# Nanobody substitutions against ribosomal protein uL14

The target is uL14, a protein of the large ribosomal subunit, from the archaeon Methanocorpusculum labreanum. The site combines helical residues, including a proline, a lysine and a methionine, with neighbouring loops that offer polar side chains and exposed backbone.

Target sequence: MKGLTSKIPRALQTGSKMVCADNTGARVVQIVSVFGYHGVKNRQPKMGLGDLATVTVKKGTPDMKRKLVRAVVVRQKKEFRRPNGLRVSFEENAMILLNENGDPRGTDIKGPVAREVAERFPKVGSMATIII

The binder is a 122-residue nanobody (VHH), numbered sequentially along its chain rather than by an antibody scheme.

Starting binder: QVQLVESGGGSAQPGGSLRLSCAVSGSTLKIYIMGWFRQAPGKQRELVARIVVKNDTTNYADSVKGRFTISRDNGWNTVYLQSNSLKPEDSAVYYCNVWARREGSDEAKDYWGQGTQVTVSS

Co-folded model of the target and the binder:
Amino acid sequence: MKGLTSKIPRALQTGSKMVCADNTGARVVQIVSVFGYHGVKNRQPKMGLGDLATVTVKKGTPDMKRKLVRAVVVRQKKEFRRPNGLRVSFEENAMILLNENGDPRGTDIKGPVAREVAERFPKVGSMATIII
Amino acid sequence: QVQLVESGGGSAQPGGSLRLSCAVSGSTLKIYIMGWFRQAPGKQRELVARIVVKNDTTNYADSVKGRFTISRDNGWNTVYLQSNSLKPEDSAVYYCNVWARREGSDEAKDYWGQGTQVTVSS
Repeated sequence: MKGLTSKIPRALQTGSKMVCADNTGARVVQIVSVFGYHGVKNRQPKMGLGDLATVTVKKGTPDMKRKLVRAVVVRQKKEFRRPNGLRVSFEENAMILLNENGDPRGTDIKGPVAREVAERFPKVGSMATIII
Repeated sequence: QVQLVESGGGSAQPGGSLRLSCAVSGSTLKIYIMGWFRQAPGKQRELVARIVVKNDTTNYADSVKGRFTISRDNGWNTVYLQSNSLKPEDSAVYYCNVWARREGSDEAKDYWGQGTQVTVSS
């Protein structure tokens, strides 16, 4: 039942910066483009929890810096509501990096991963220490 | 060095059952997900079932829900597929799969078995 899924407000957009929560060597990423936006031409694409983007690595190891990489949002500060009425927010926005095929680029994730992300991306969820 | 060896395939009549097993050997792996895929002639390989090692969460293809059950042993080196109420459309080569990283590696990969044939009579 699609009406029973979480409603995720989209507060992130091109230019947004956030931590990278994986162990790839990237520490801070910046959204360059949002994947899968097919809607209205006259609107800024926005994204939230569980959405994909191309990011540039702003801080990290030398081999990771300035790379353009696919990523997914695993935590967001903007509060969202679950179907059971619970309201959830995270202390920070965070992404992890993906390969071209959509698999996680790293092997470990620091901090919690939202349940919605773990359900949508089982390989991401399998690497999370905590799923909230 | 990593080997995934399927067993338990073969022939069955409609309504019958088979239990597939897959043993992971030579492993210095941290395994995250174990699963079963299948491929019929002329078709793409499709997911049948998966189990997340950390918490035993399972997912099934719609075509097998209620008929197939995935499980694993506590040592996480063997995964099973109990395939009940078999239908001719279940005929395929079944492949074991694990999503895992080698000890010391920075990268997780999919590892695949050689496949085992399941044939359900028309």

All structures here are predicted, and each statement about binding comes from assessing those models, not from measurement.

The target's helical residues at the site are P122, K123, G125, S126 and M127, and its loop residues are D103, P104, R105, T107, A128, T129 and I131. The binder meets them with Y32 and I33 in CDR1, R50, V52 and K54 in CDR2, and W99, R101 and D110 in CDR3. Each candidate is built on, and compared with, the template, meaning the best design so far. Substitutions always refer to the binder.

## 1. D106→P

The D106→P variant is predicted to leave this binder far less able to bind the target. In the template, CDR3 residue D106 only grazes target R105 and T107, while the variant cannot be placed on the target with confidence. Such light contacts do not explain the loss. Proline restricts the backbone and lacks an amide hydrogen, so it may disturb the shape of CDR3.

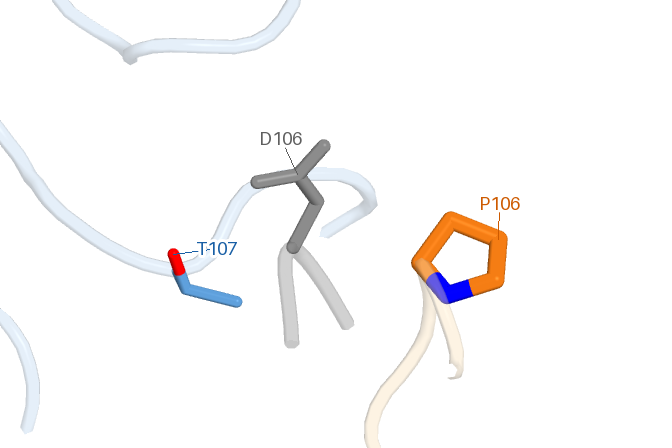
D106→P beside target T107, with the old side chain in gray, the new one in orange and target residues in blue. In every panel, a dashed line is a polar contact in that particular model; a bond that most other predictions lack is treated as absent in the text.

## 2. Y32→N/W99→N/R101→S

As a result of Y32→N/W99→N/R101→S, predicted affinity falls steeply. Binder Y32 hydrogen-bonds to the backbone of target T107 and rests against S126 and M127. Binder W99 covers target D103, P104, K123 and M127, and binder R101 lies against target T107. With short polar side chains at all three positions, no reliable binding geometry emerges. Lost packing surface is a likely cause, though the blame cannot be divided.

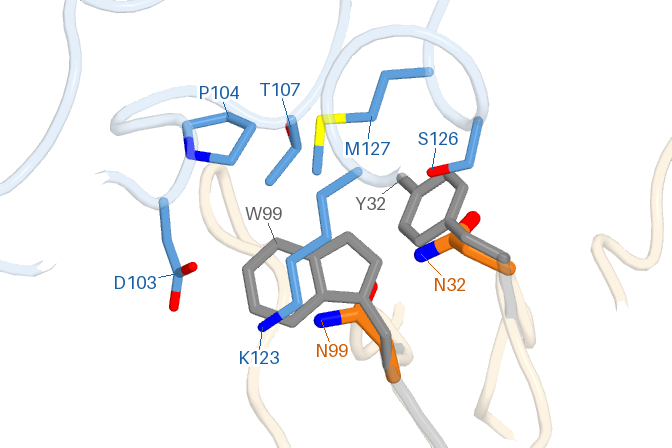
W99→N and Y32→N, laid onto the template's pose, with target D103, P104, T107, K123, S126 and M127.

## 3. R101→S/D106→M/D110→Y

With R101→S/D106→M/D110→Y, the modelled binder appears to bind much less tightly. Binder D110 forms a salt bridge with target K123, although it also sits near the like charge of target D103. Tyrosine would remove both the attraction and the repulsion, serine gives less reach toward target T107, and methionine puts a hydrophobic chain at the interface's edge. The variant's placement is uncertain, and no single substitution can be held responsible.

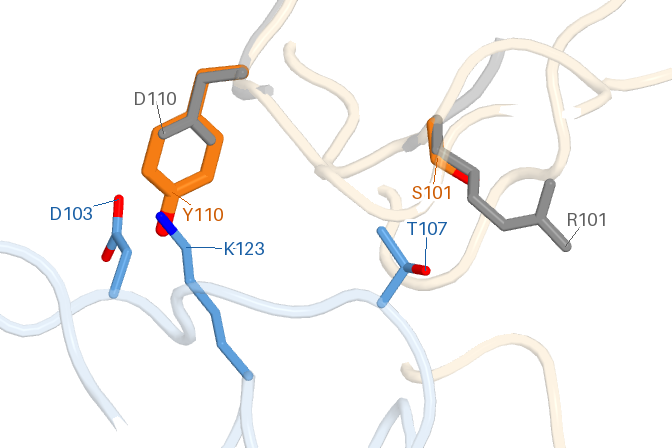
D110→Y and R101→S, laid onto the template's pose, with target D103, T107 and K123.

## 4. D106→N

The D106→N variant is expected to leave this binder better able to bind the target. Like the aspartate, N106 brushes target R105 and T107, and it now also brushes G106, a change too small to account for the gain. Asparagine drops the negative charge while keeping a similar size and polarity. Proline is also uncharged, so any benefit of neutrality presumably depends on preserving the loop's shape. This candidate becomes the template.

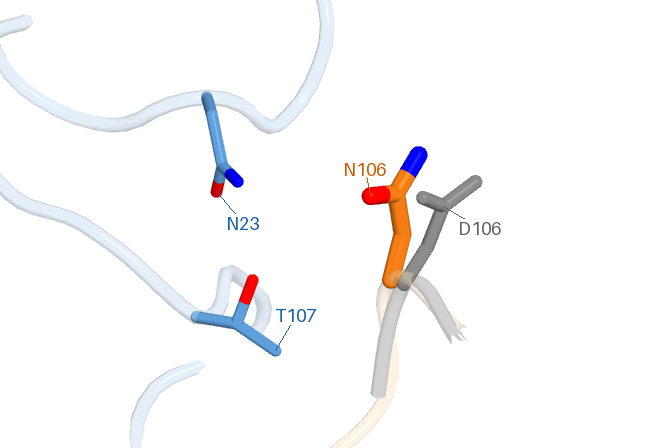
D106→N with target N23 and T107.

## 5. W99→H

As a result of W99→H, computed affinity decreases sharply. The tryptophan in CDR3 spans target D103 and P104 on the loop and K123 and M127 on the helix, whereas the histidine variant finds no dependable position on the target. Histidine is aromatic but smaller and more polar, and probably covers the methionine and the lysine's hydrocarbon stem poorly.

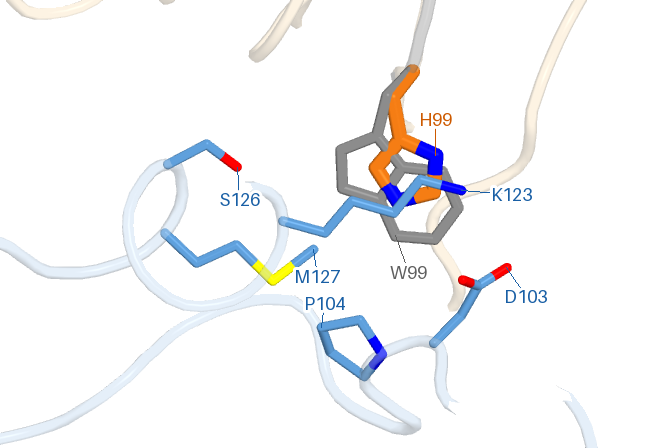
W99→H, laid onto the template's pose, with target D103, P104, K123, S126 and M127.

## 6. W99→I/R101→Q/S105→N

With W99→I/R101→Q/S105→N, the binder is predicted to bind far less tightly. These CDR3 changes affect the ring over target K123 and M127, the arginine against target T107, and a serine that only skims that threonine. The model gives no trustworthy complex. Isoleucine is hydrophobic but lacks a broad flat face, which may matter, although the other two substitutions could contribute.

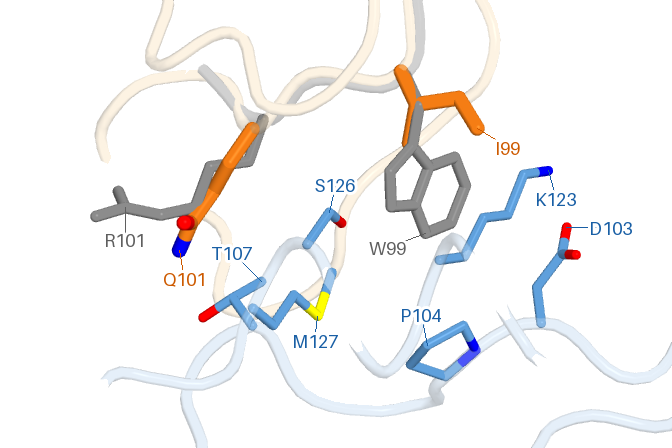
W99→I and R101→Q, laid onto the template's pose, with target D103, P104, T107, K123, S126 and M127.

## 7. R101→Y

The R101→Y variant is predicted to leave this binder less able to bind the target. Binder R101 lies along target T107, and with tyrosine in its place the docking becomes uncertain. A rigid ring may fit this loop less readily than a long, flexible chain. The lost positive charge could also matter, although the arginine shows no salt bridge to the target.

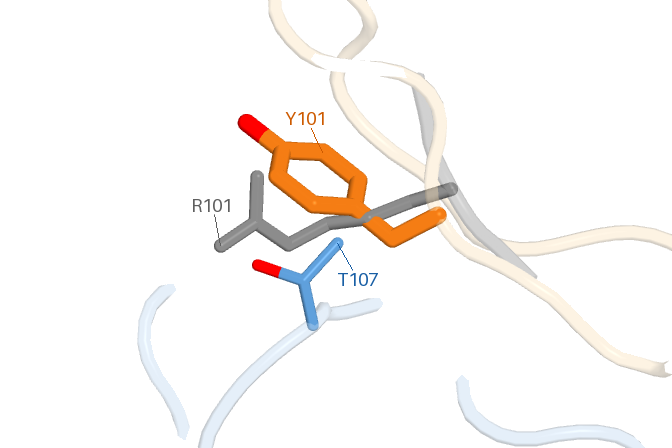
R101→Y beside target T107.

## 8. S105→E

As a result of S105→E, modelled affinity decreases. Binder S105 makes glancing contact with target T107, and the glutamate keeps no consistent contact at all. Together with D106→N, this suggests that negative charge is unwelcome in this stretch of CDR3, but the contacts reveal no repelling partner. The template remains the D106→N design.

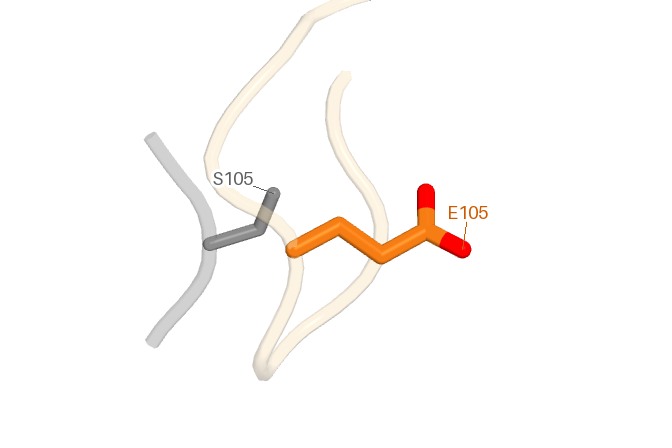
S105→E, with no target residue close enough to be drawn.

## 9. Y32→H

With Y32→H, the binder appears in the prediction to bind much less tightly. The CDR1 tyrosine links both parts of the site, hydrogen-bonding to the backbone of target T107 while packing against S126 and M127. The histidine variant has no well-defined place on the target. Its shorter, more polar side chain probably cannot reproduce both the tyrosine's reach and its packing.

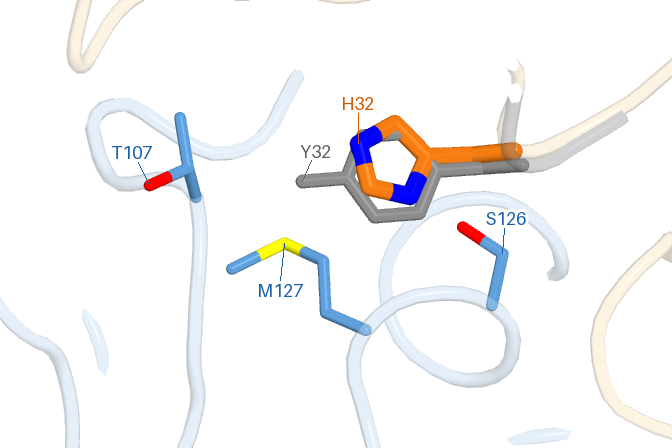
Y32→H with target T107, S126 and M127.

## 10. S105→K

The S105→K variant is expected to leave this binder about as able to bind the target. The lysine, like the serine, makes only fleeting contact with target T107. A long side chain evidently fits here, which points toward charge rather than size as the trouble with glutamate. Positive charge brings no clear gain, so the template keeps S105.

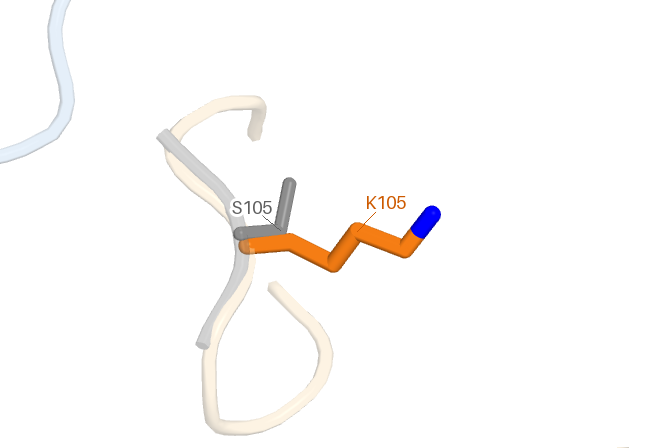
S105→K, with no target residue near enough to be drawn.

## 11. Y32→K/N106→I/D110→F

As a result of Y32→K/N106→I/D110→F, predicted affinity drops heavily. The candidate gives up the ring against target S126 and M127, the small polar residue near target R105, G106 and T107, and the salt bridge to target K123. No convincing complex is found. The result agrees with the sensitivity of binder position 32 seen with histidine, but does not isolate it.

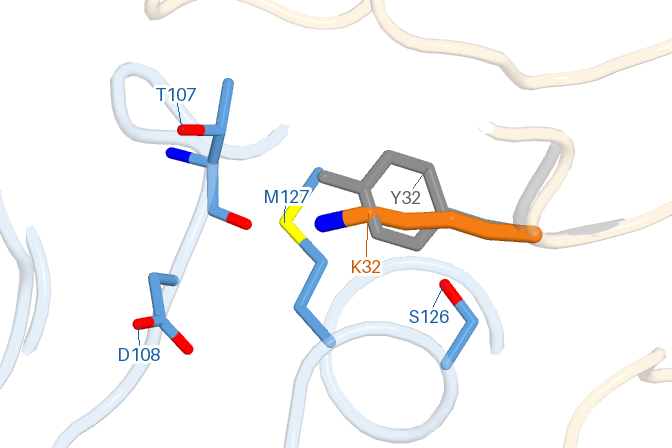
Y32→K, laid onto the template's pose, with target T107, D108, S126 and M127.

## 12. K54→M/W99→Y/R101→K

With K54→M/W99→Y/R101→K, the modelled binder appears to bind more tightly. In CDR2, K54 hydrogen-bonds to the backbone of target A128 in the template, while M54 instead packs against A128, T129 and I131. An uncharged, flexible chain plausibly suits this largely nonpolar patch. Binder Y99 retains target K123 and M127 but lets go of D103 and P104, and binder K101 stays against target T107.

The gain belongs to the combination. It does show that tyrosine and lysine are acceptable in this setting, and suggests that the helix contacts are the important ones for binder position 99. All three substitutions join D106→N in the template.

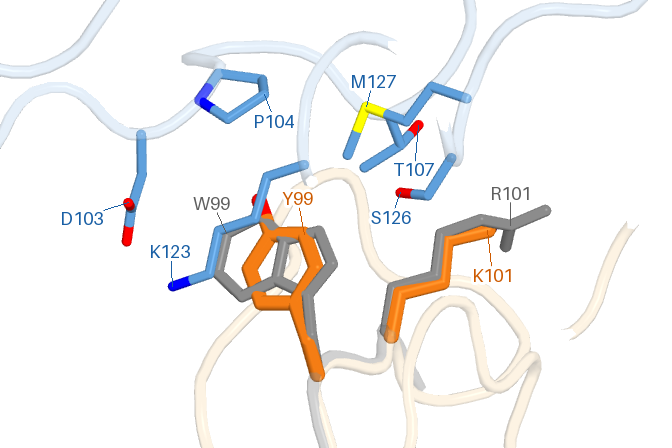
W99→Y and R101→K with target D103, P104, T107, K123, S126 and M127.

## 13. V52→I

The V52→I variant is predicted to leave this binder better able to bind the target. Both side chains, in CDR2, sit against target S126, so no new partner explains the gain. Isoleucine keeps the branching of valine and adds one carbon, which may fill the space beside the helix more snugly. I52 is carried forward into the template.

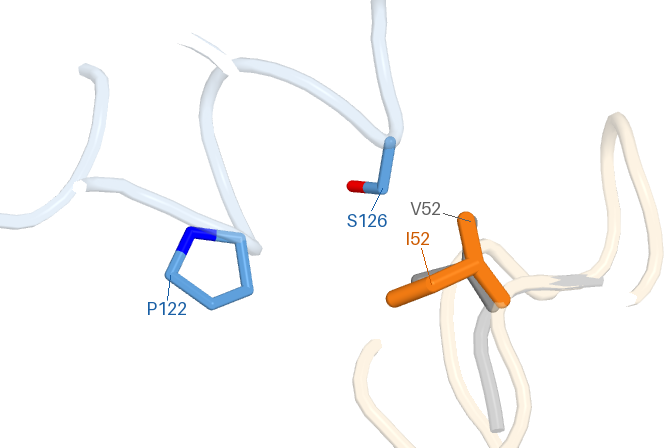
V52→I with target P122 and S126.

## 14. I52→Y/Y99→S/K101→Y

As a result of I52→Y/Y99→S/K101→Y, computed affinity falls a long way. The template's contacts with target S126, K123, M127 and T107 give way to an unresolved binding geometry. Tyrosine may crowd binder position 52, serine removes the ring at 99, and tyrosine at 101 has already fared poorly alone. Their separate shares are unknown.

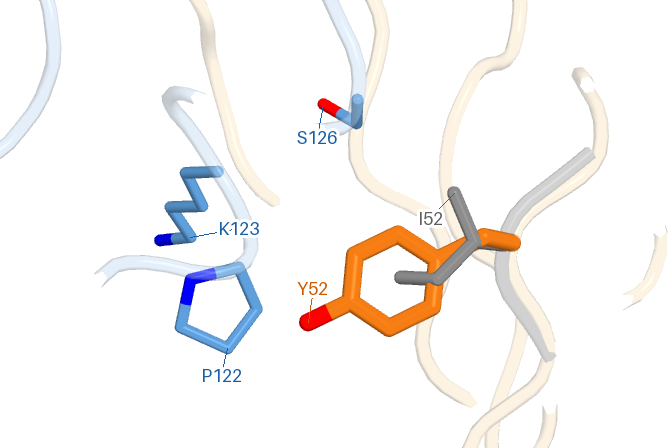
I52→Y, laid onto the template's pose, with target P122, K123 and S126.

## 15. I52→V/K101→I/A108→K

With I52→V/K101→I/A108→K, the binder is expected to bind far less tightly. The model no longer settles on a position for it. Valine against target S126 supported a complex earlier, so that reversal is unlikely to explain the whole loss. Isoleucine at binder position 101 puts a short, branched chain against target T107, and lysine adds bulk and charge where binder A108 lightly meets target T107 and M127. Either could disrupt the fit.

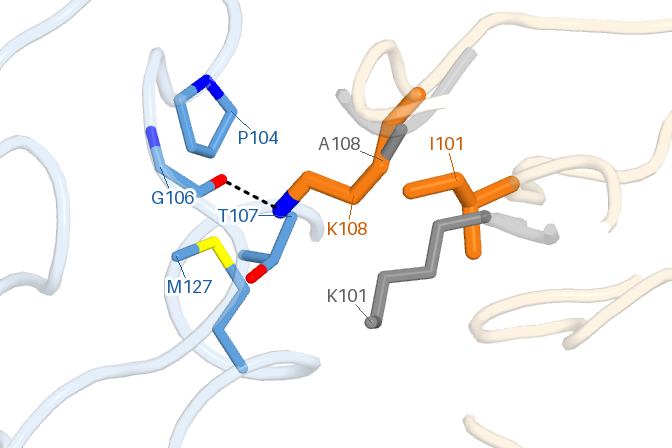
A108→K and K101→I with target P104, G106, T107 and M127.

## The resulting design

The best design overall is candidate 13, carrying V52→I/K54→M/W99→Y/R101→K/D106→N. It is predicted to bind far better than the starting nanobody, and its interface is modelled with confidence.

Final binder: QVQLVESGGGSAQPGGSLRLSCAVSGSTLKIYIMGWFRQAPGKQRELVARIIVMNDTTNYADSVKGRFTISRDNGWNTVYLQSNSLKPEDSAVYYCNVYAKREGSNEAKDYWGQGTQVTVSS

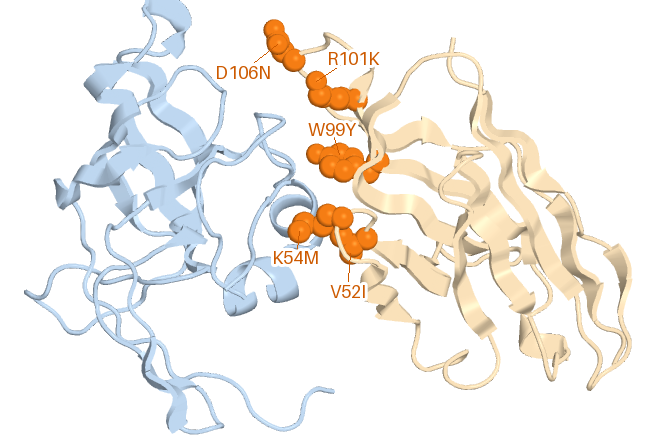
The whole final complex, with the target in pale blue, the binder in pale orange and the side chains that differ from the start as orange spheres.

## What this target wants from a binder

The predictions favor large aromatic side chains around target M127. Binder Y32 packs there while hydrogen-bonding to the backbone of target T107, and tyrosine or tryptophan at binder position 99 covers target K123 and M127. Histidine substitutes poorly at both positions.

In CDR2, the models prefer isoleucine to valine at 52, against target S126. Methionine at 54, which lies on target S126, A128 and I131 in the final model, is favored as part of a combination. Binder I33, on target P122, K123 and S126, and binder R50, on target P122, also carry the interface but remain untested.

In CDR3, the favored designs keep a long, flexible, positive side chain at 101 against target T107. They also keep D110 paired with target K123, although that aspartate is never varied alone. Binder position 105 accepts serine or lysine, and 106 does best with asparagine. The predictions argue against negative charge at 105 or 106, proline at 106, tyrosine at 101, and small side chains in place of the rings at 32 and 99.